# A helical minibinder against nuclear receptor 2C2-associated protein

A loop phenylalanine stands out on nuclear receptor 2C2-associated protein, and the starting design, a 65-residue minibinder, gathers side chains from both its helices around that ring. Every structure and binding outcome here is a computational prediction, with no experimental measurement behind it.

Target sequence: MTHSLVCPETVSRVSSVLNRDTRQFGKKHLFDQNEETCWNSDQGPSQWVILEFPQRIRVFQLQIQFQGGFSSRRGHLEGSQGSEALSKIVDFYPEDNNSLQTFPVPAAEVDQLKVTLEDATDFFGRVVIYHLRVLGERV

Starting design: MDKELEKLLEIVSEAYIDFSSFLYFLRQKNKEGGKLTKNEITILIISTKEYEEFIKEKTEEYKNQ

The predicted pose of the binder on its target:
């Protein structure tokens, strides 16, 4: 129940990867539980992560650990089921630090999530994330 | 007031402030006896180059107007 719902069958996509170097900076580092690896985005006005779950989930918490200096001041979570268009679930406002931050999510049943990160603390709009965890229940 | 100079000074100042914020986190880790990870060192090297190139570009644009 308190474990991340992201699993090997979860399909993930990210907005960008620094220098397109997926081996060093790619999306897999969001979920490998390795404190020395991370997803490094490239430059841009916003960054995002899309997660497609093999079955419907009920989300109640999002956890993100940034690299201080490469955080986001404002983000939002969207979700959908089946072929429905994404709809907004919640806004959240991270702090610029290295801690694993926890964001409550009003309970939502979805099979797809999109995490959008805006107003990066990096001048070029990059984010660096060590861990992204989705907490809730499989439905 | 030279509005183009003010634009340059403002954007360069903002860039240095943001880069200094990242350096602050690395300095705090170092002061606490931690070692920088390979990824942190890589980000430092890449970021240093990107800020240098950006500032050089902006100062050249102002010089050539």
């Amino acid at each position: 129940m308190t474990h991340s719902l992201v699993c090997p069958e979860t399909v993930s996509r990210v907005s960008s990867v620094l220098n397109r170097d997926t081996r060093q900076f790619g999306k897999k580092h969001l979920f490998d539980q390795n404190e020395e690896t991370c997803w490094n985005s490239d430059q841009g006005p916003s960054q995002w992560v899309i997660l497609e779950f093999p079955q419907r989930i009920r989300v109640f918490q999002l956890q993100i650990q940034f690299q201080g200096g490469f955080s986001s001041r404002r983000g939002h979570l969207e979700g959908s089921q089946g072929s429905e268009a994404l709809s907004k679930i919640v806004d959240f406002y991270p702090e610029d630090n290295n801690s694993l931050q926890t964001f409550p999510v009003p309970a939502a049943e979805v099979d797809q999530l999109k995490v959008t990160l805006e107003d990066a603390t990096d001048f070029f709009g990059r984010v660096v994330i060590y861990h992204l965890r989705v907490l809730g229940e499989r439905v | 007031m030279d509005k183009e100079l003010e634009k340059l000074l403002e954007i360069v100042s903002e860039a240095y402030i943001d880069f200094s914020s990242f350096l602050y986190f690395l300095r705090q880790k170092n002061k606490e006896g931690g070692k920088l990870t390979k990824n942190e060192i890589t980000i430092l090297i890449i970021s240093t180059k990107e800020y240098e190139e950006f500032i050089k570009e902006k100062t050249e644009e102002y010089k050539n107007q």

The ring is target F123. Mutations always name binder residues, and each design is built from and compared with the current lead, initially the starting design.

## The helix faces at target F123 and F70

E14W+I43K changes a glutamate resting on target F123 and an isoleucine lying against target N40, F70 and V128. Predicted binding is sharply reduced, and no reliable bound arrangement emerges. A charge on the nonpolar patch is a plausible cause, though the tryptophan may contribute.

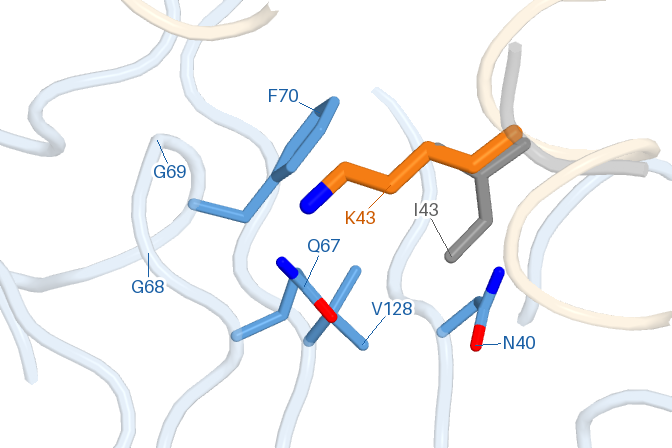
I43K overlaid on the lead's pose near target N40, F70 and V128, with the old side chain gray, the new one orange and target residues blue. Each close-up shows one of several predicted models, with close polar atoms joined by dashes; the discussion ignores those that don't recur across predictions.

In F22N+I46M, the original phenylalanine touches target Q67 and F70, and the isoleucine touches target L18 and F25. Predicted affinity falls. The asparagine keeps only target F70 and the methionine only target L18, while binder D18 comes close to the similarly charged target D122. Thinner packing and repulsion could both matter.

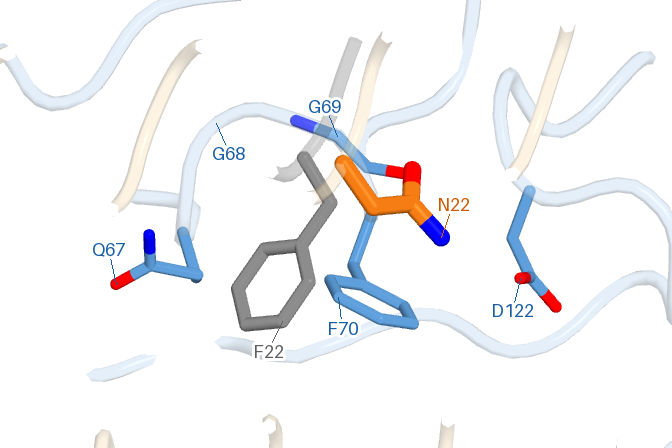
F22N beside target Q67, F70 and D122.

F25Y+I43V+E50I alters the ring covering target G68, G69, D96 and N97, the isoleucine at target F70, and the salt-bridge partner of target R126. The combination is predicted to impair binding. Tyrosine shifts to target N98, valine reaches only target F70, and binder I50 trades the salt bridge for contact with target F124. Any of these could be responsible.

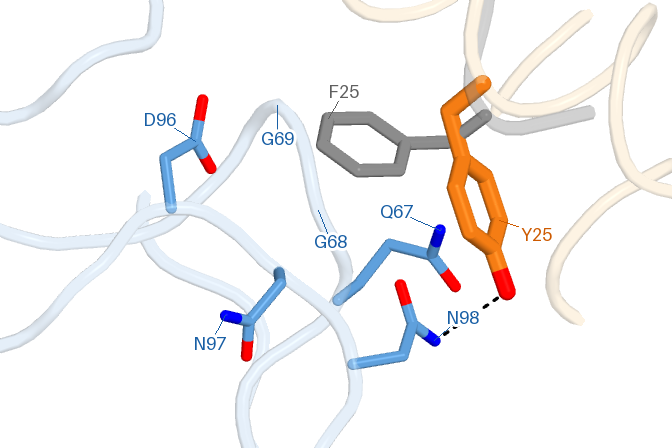
F25Y with target G68, G69 and D96 to N98.

F54L replaces a ring lying on target F123 and F124. Predicted binding is essentially unchanged, and the lead stays. Leucine reaches both partners, suggesting that an aliphatic side chain suffices here.

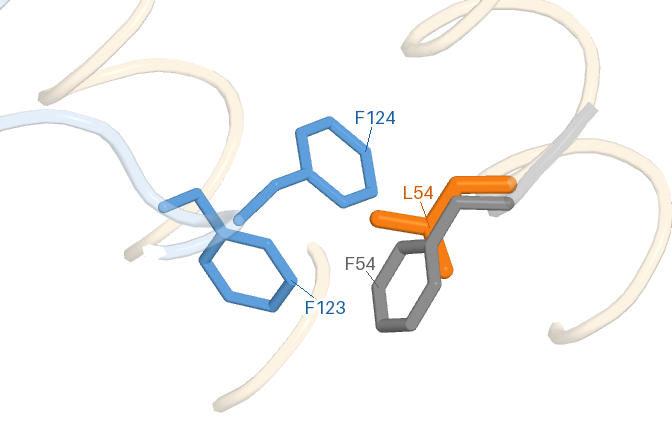
F54L next to target F123 and F124.

F25N+Y51A removes the ring over target G68 and G69, along with a tyrosine that touches target F123 and F124 and hydrogen-bonds to target D122. Predicted affinity falls steeply. The binder cannot be placed with confidence, perhaps because too much aromatic surface disappears at once.

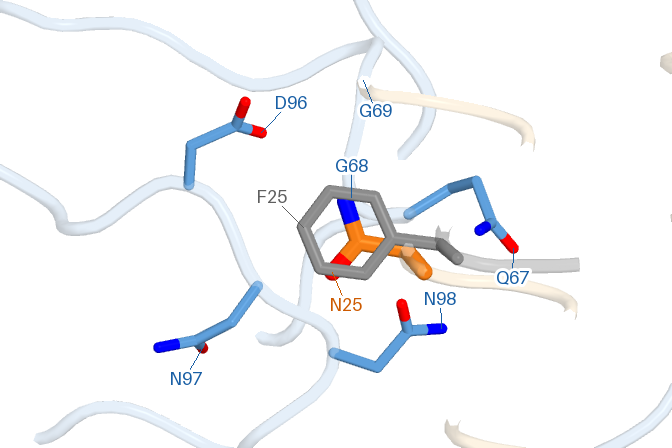
F25N among target G68, G69, D96 and N97.

E14Y+F25L changes the glutamate on target F123 and the ring spanning the target's G68 and D96 loops. The pair is expected to reduce affinity. Tyrosine maintains the contact with target F123, but leucine meets only target G68, so poorer loop coverage is a possible reason.

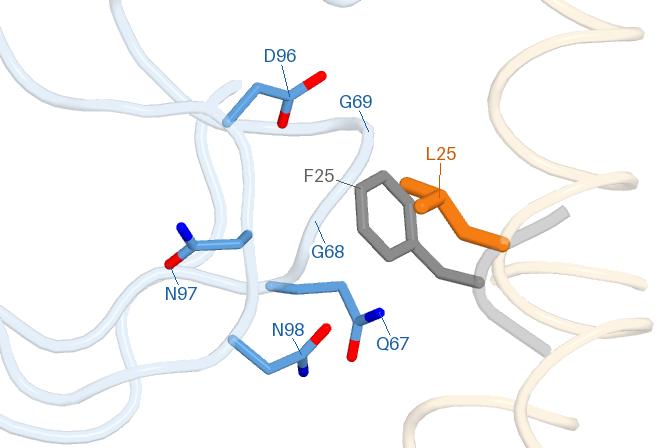
F25L facing target G68, G69, D96 and N97.

F22S takes away the ring against target Q67 and F70. Predicted binding holds about level, and the mutation is not kept. Serine merely grazes target G68, while binder E50 gains a hydrogen bond to target Q43. The ring appears dispensable, or the new bond compensates for it.

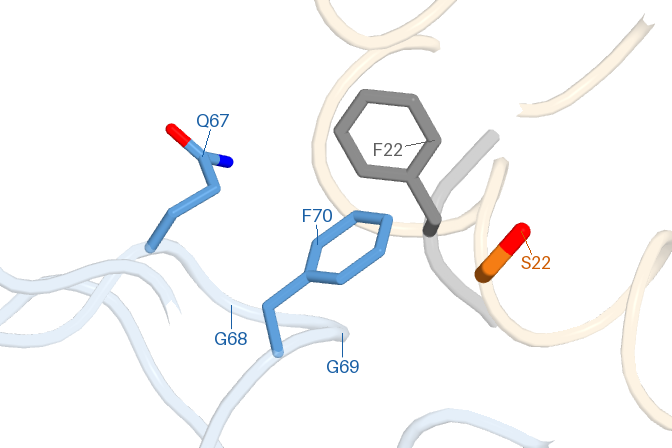
F22S alongside target Q67 to F70.

E40Y+F54Y puts tyrosines in place of a glutamate skimming target Q67 and Y130 and the phenylalanine on target F123 and F124. Predicted binding is greatly reduced. With no dependable pose, the contacts cannot tell which tyrosine is at fault.

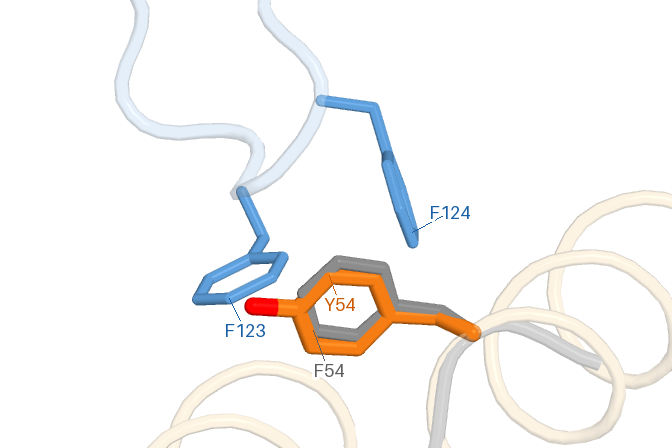
F54Y with target F123 and F124.

## The target's D96 loop and R126 flank

F25K substitutes a positive side chain for the ring on target G68, G69, D96 and N97. Predicted affinity hardly moves, so the lead stands. Lysine retains target G68 and forms a salt bridge with target D96, which may offset the lost packing.

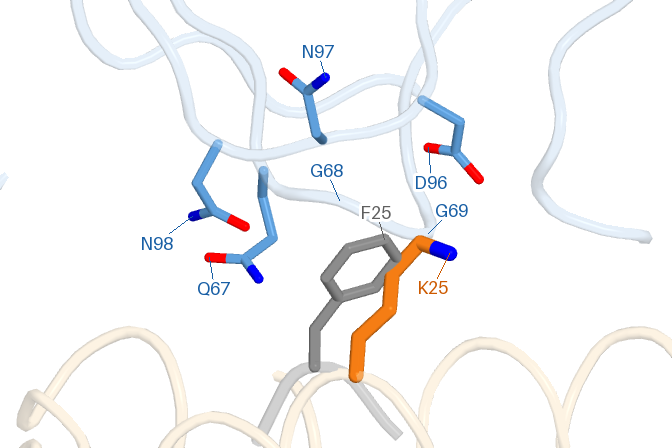
F25K near target G68 and D96.

S47A deletes a hydroxyl that hydrogen-bonds to target R126. This is predicted to impair binding. Alanine only brushes target F70 and R126, and since other contacts hold, the missing bond is the likely cause.

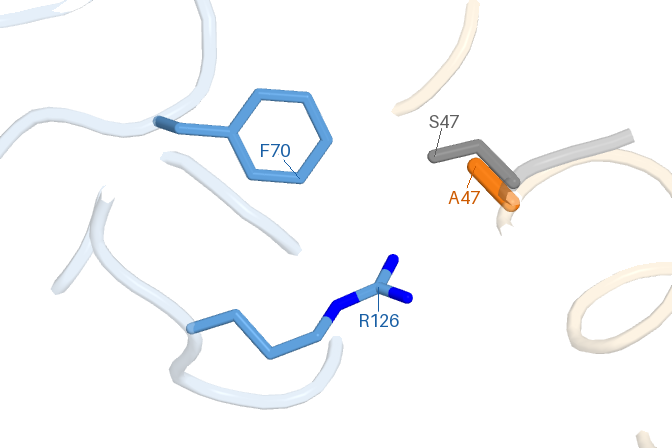
S47A beside target F70 and R126.

F25Y, now alone, adds a hydroxyl to the ring bridging target G68 and D96. Predicted binding is reduced. Tyrosine again leaves those partners to hydrogen-bond with target N98, suggesting that the longer side chain does not fit the original seat.

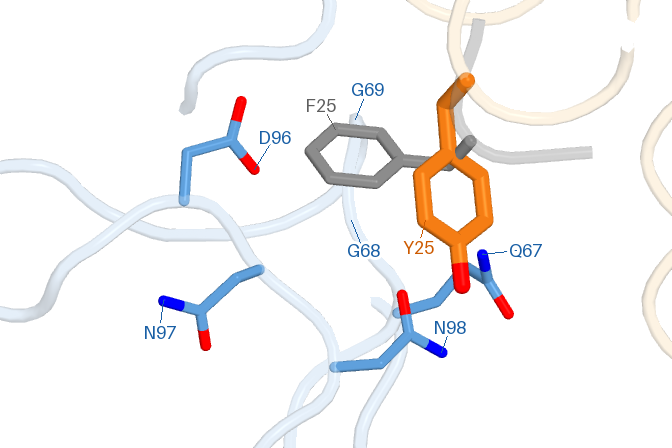
F25Y with target G68, D96, N97 and N98.

I46L+S47V alters the isoleucine on target L18 and F25 and the serine bonded to target R126. Predicted affinity falls. Leucine loses target L18, and valine rests on target F70 without the hydrogen bond. As with S47A, the lost hydroxyl may matter, although the leucine could share the blame.

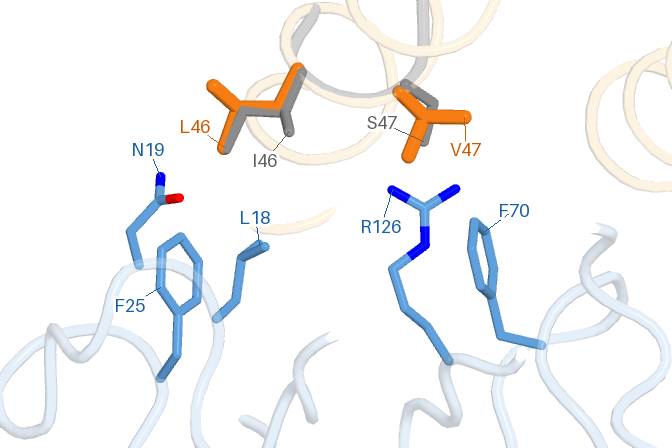
I46L+S47V amid target L18, F25, F70 and R126.

## The target surface around C38 and F70

E14V+N39W+S47A changes residues that contact target F123, C38 and R126, respectively. Together they are expected to reduce affinity severely, and no trustworthy pose results. S47A is already unfavorable alone, and crowding by the tryptophan might add to the cost.

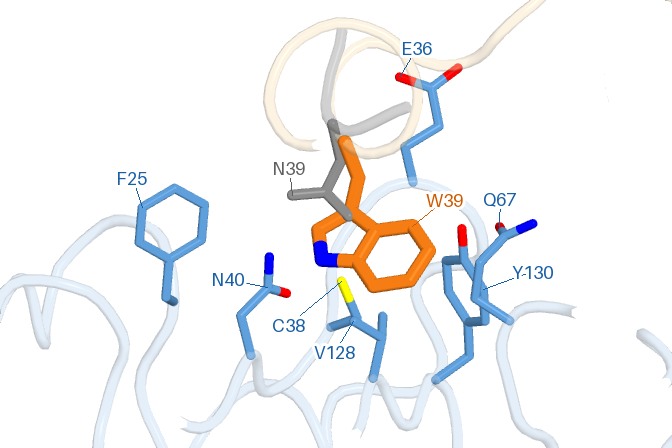
N39W overlaid on the lead's pose near target E36, C38, N40 and Y130.

I43L moves the branch point of the side chain against target N40, F70 and V128. Predicted binding is improved, and this design becomes the current lead. Leucine steadily contacts only target F70 here, so the contacts do not explain the gain. A better shape match or leucine's stronger preference for helices might.

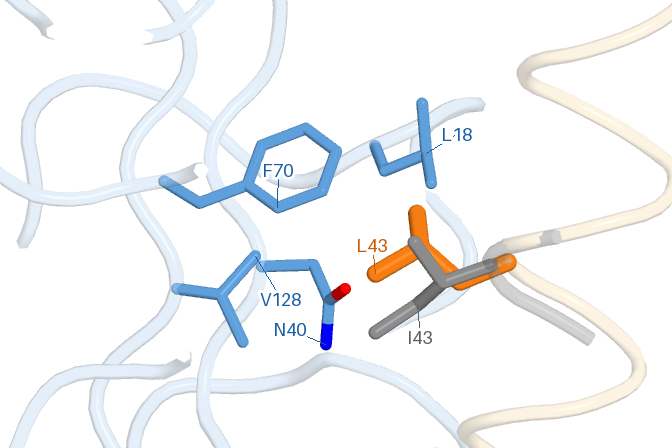
I43L among target L18, N40, F70 and V128.

## The polar rim at target D96 and Q67

E10D+D18R+F25H changes a glutamate with no lasting target contact, an aspartate bonded to the backbone of target F123, and the ring across target G68 and D96. Predicted affinity rises, and all three mutations are carried forward. Histidine stays against target G68 and hydrogen-bonds to both the side chain and backbone of target D96. Arginine lies on target F123 and bonds to the backbone of target A120 and T121, despite the nearby positive target R73. Binder D10 remains out of steady contact. The new hydrogen bonds probably help, but no single mutation can be credited.

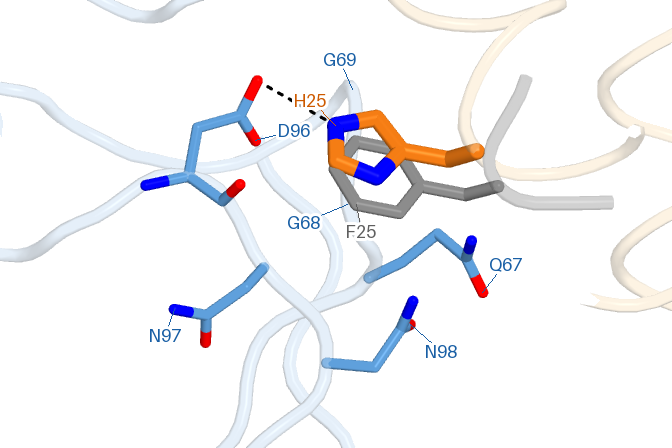
F25H beside target G68, D96 and N97.

E40Q+Y51K replaces a glutamate now resting on target Q67 and the tyrosine on target F123 and F124. The pair is expected to enhance affinity and joins the current lead. Glutamine hydrogen-bonds to target Q67, lysine scarcely reaches target F124, and binder S21 gains a bond to target D96. Binder R18 loses its bond to target T121. The polar gains may outweigh the lost packing, and the tyrosine is evidently not essential in this setting.

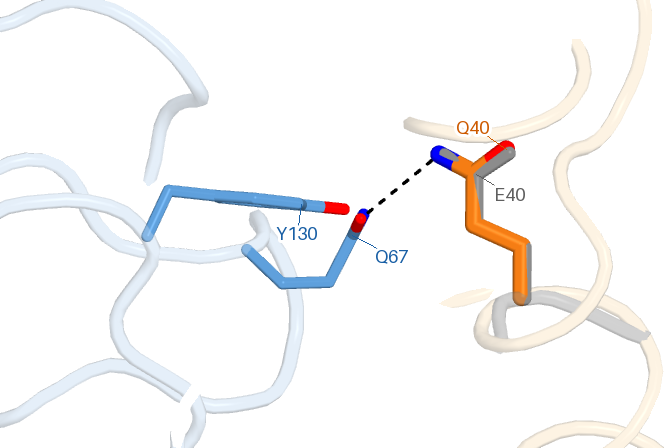
E40Q with target Q67 and Y130.

## The target's L18 patch and F123 loop

I46N+S47T changes the isoleucine on target L18 and a serine that now only skims target F70 and D122. Predicted binding is strongly reduced. Asparagine hardly meets target L18, threonine grazes target F70 and R126, and binder E50 loses its bond to target Q43. A polar amide is probably a poor partner for the target leucine, though the threonine may also cost something.

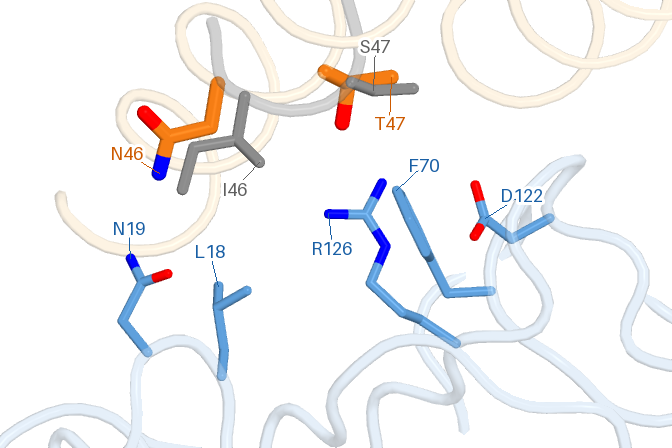
I46N+S47T near target L18, F70, D122 and R126.

A15F+R18K+I46G alters the alanine on target F123, the arginine bonded to the backbone of target A120, and the isoleucine on target L18. Predicted affinity falls by a wide margin. Phenylalanine and lysine both touch target F123, but the backbone bond is gone, binder I11 leaves that ring, and glycine makes no lasting contact. Crowding at target F123 and uncovering target L18 are both plausible causes.

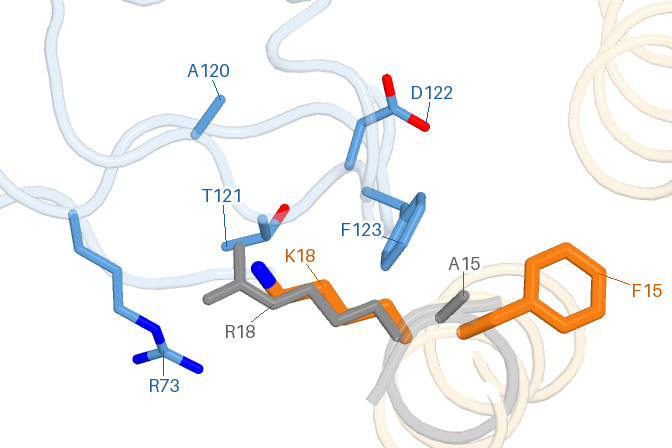
A15F+R18K with target R73 and A120 to F123.

## What the target wants from a binder

The best design carries E10D+D18R+F25H+E40Q+I43L+Y51K. Its predicted binding is greatly improved over the start, and its interface is modelled with confidence.

Final sequence: MDKELEKLLDIVSEAYIRFSSFLYHLRQKNKEGGKLTKNQITLLIISTKEKEEFIKEKTEEYKNQ

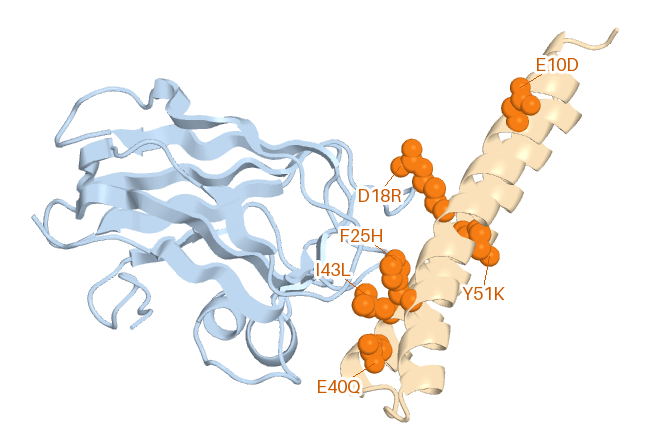
The whole final complex, with the target pale blue, the binder pale orange and side chains that differ from the start as orange spheres.

The predictions favor a nonpolar center. Binder I11, E14, A15 and R18 surround target F123, while phenylalanine or leucine at binder position 54 covers target F123 and F124. Leucine is preferred at binder position 43, against target F70 and V128. Isoleucine is worth keeping at binder position 46, against target L18: every design replacing it has lower predicted affinity, although each also carries other mutations.

Around that center, the predictions favor hydrogen-bonding side chains. Binder H25 and S21 engage target D96, binder R18 reaches the backbone of target A120, binder Q40 pairs with target Q67, and binder E50 holds target Q43 and R126. Serine remains the safest choice at binder position 47, whereas the rings at binder positions 22 and 51 can be replaced in some settings.

On the binder, the predictions argue directly against tyrosine at 25 and alanine at 47. Less certainly, since the evidence comes from combined mutations, they disfavor a charge at 43, a polar or tiny residue at 46, and bulky aromatics at 15, 39 or 40.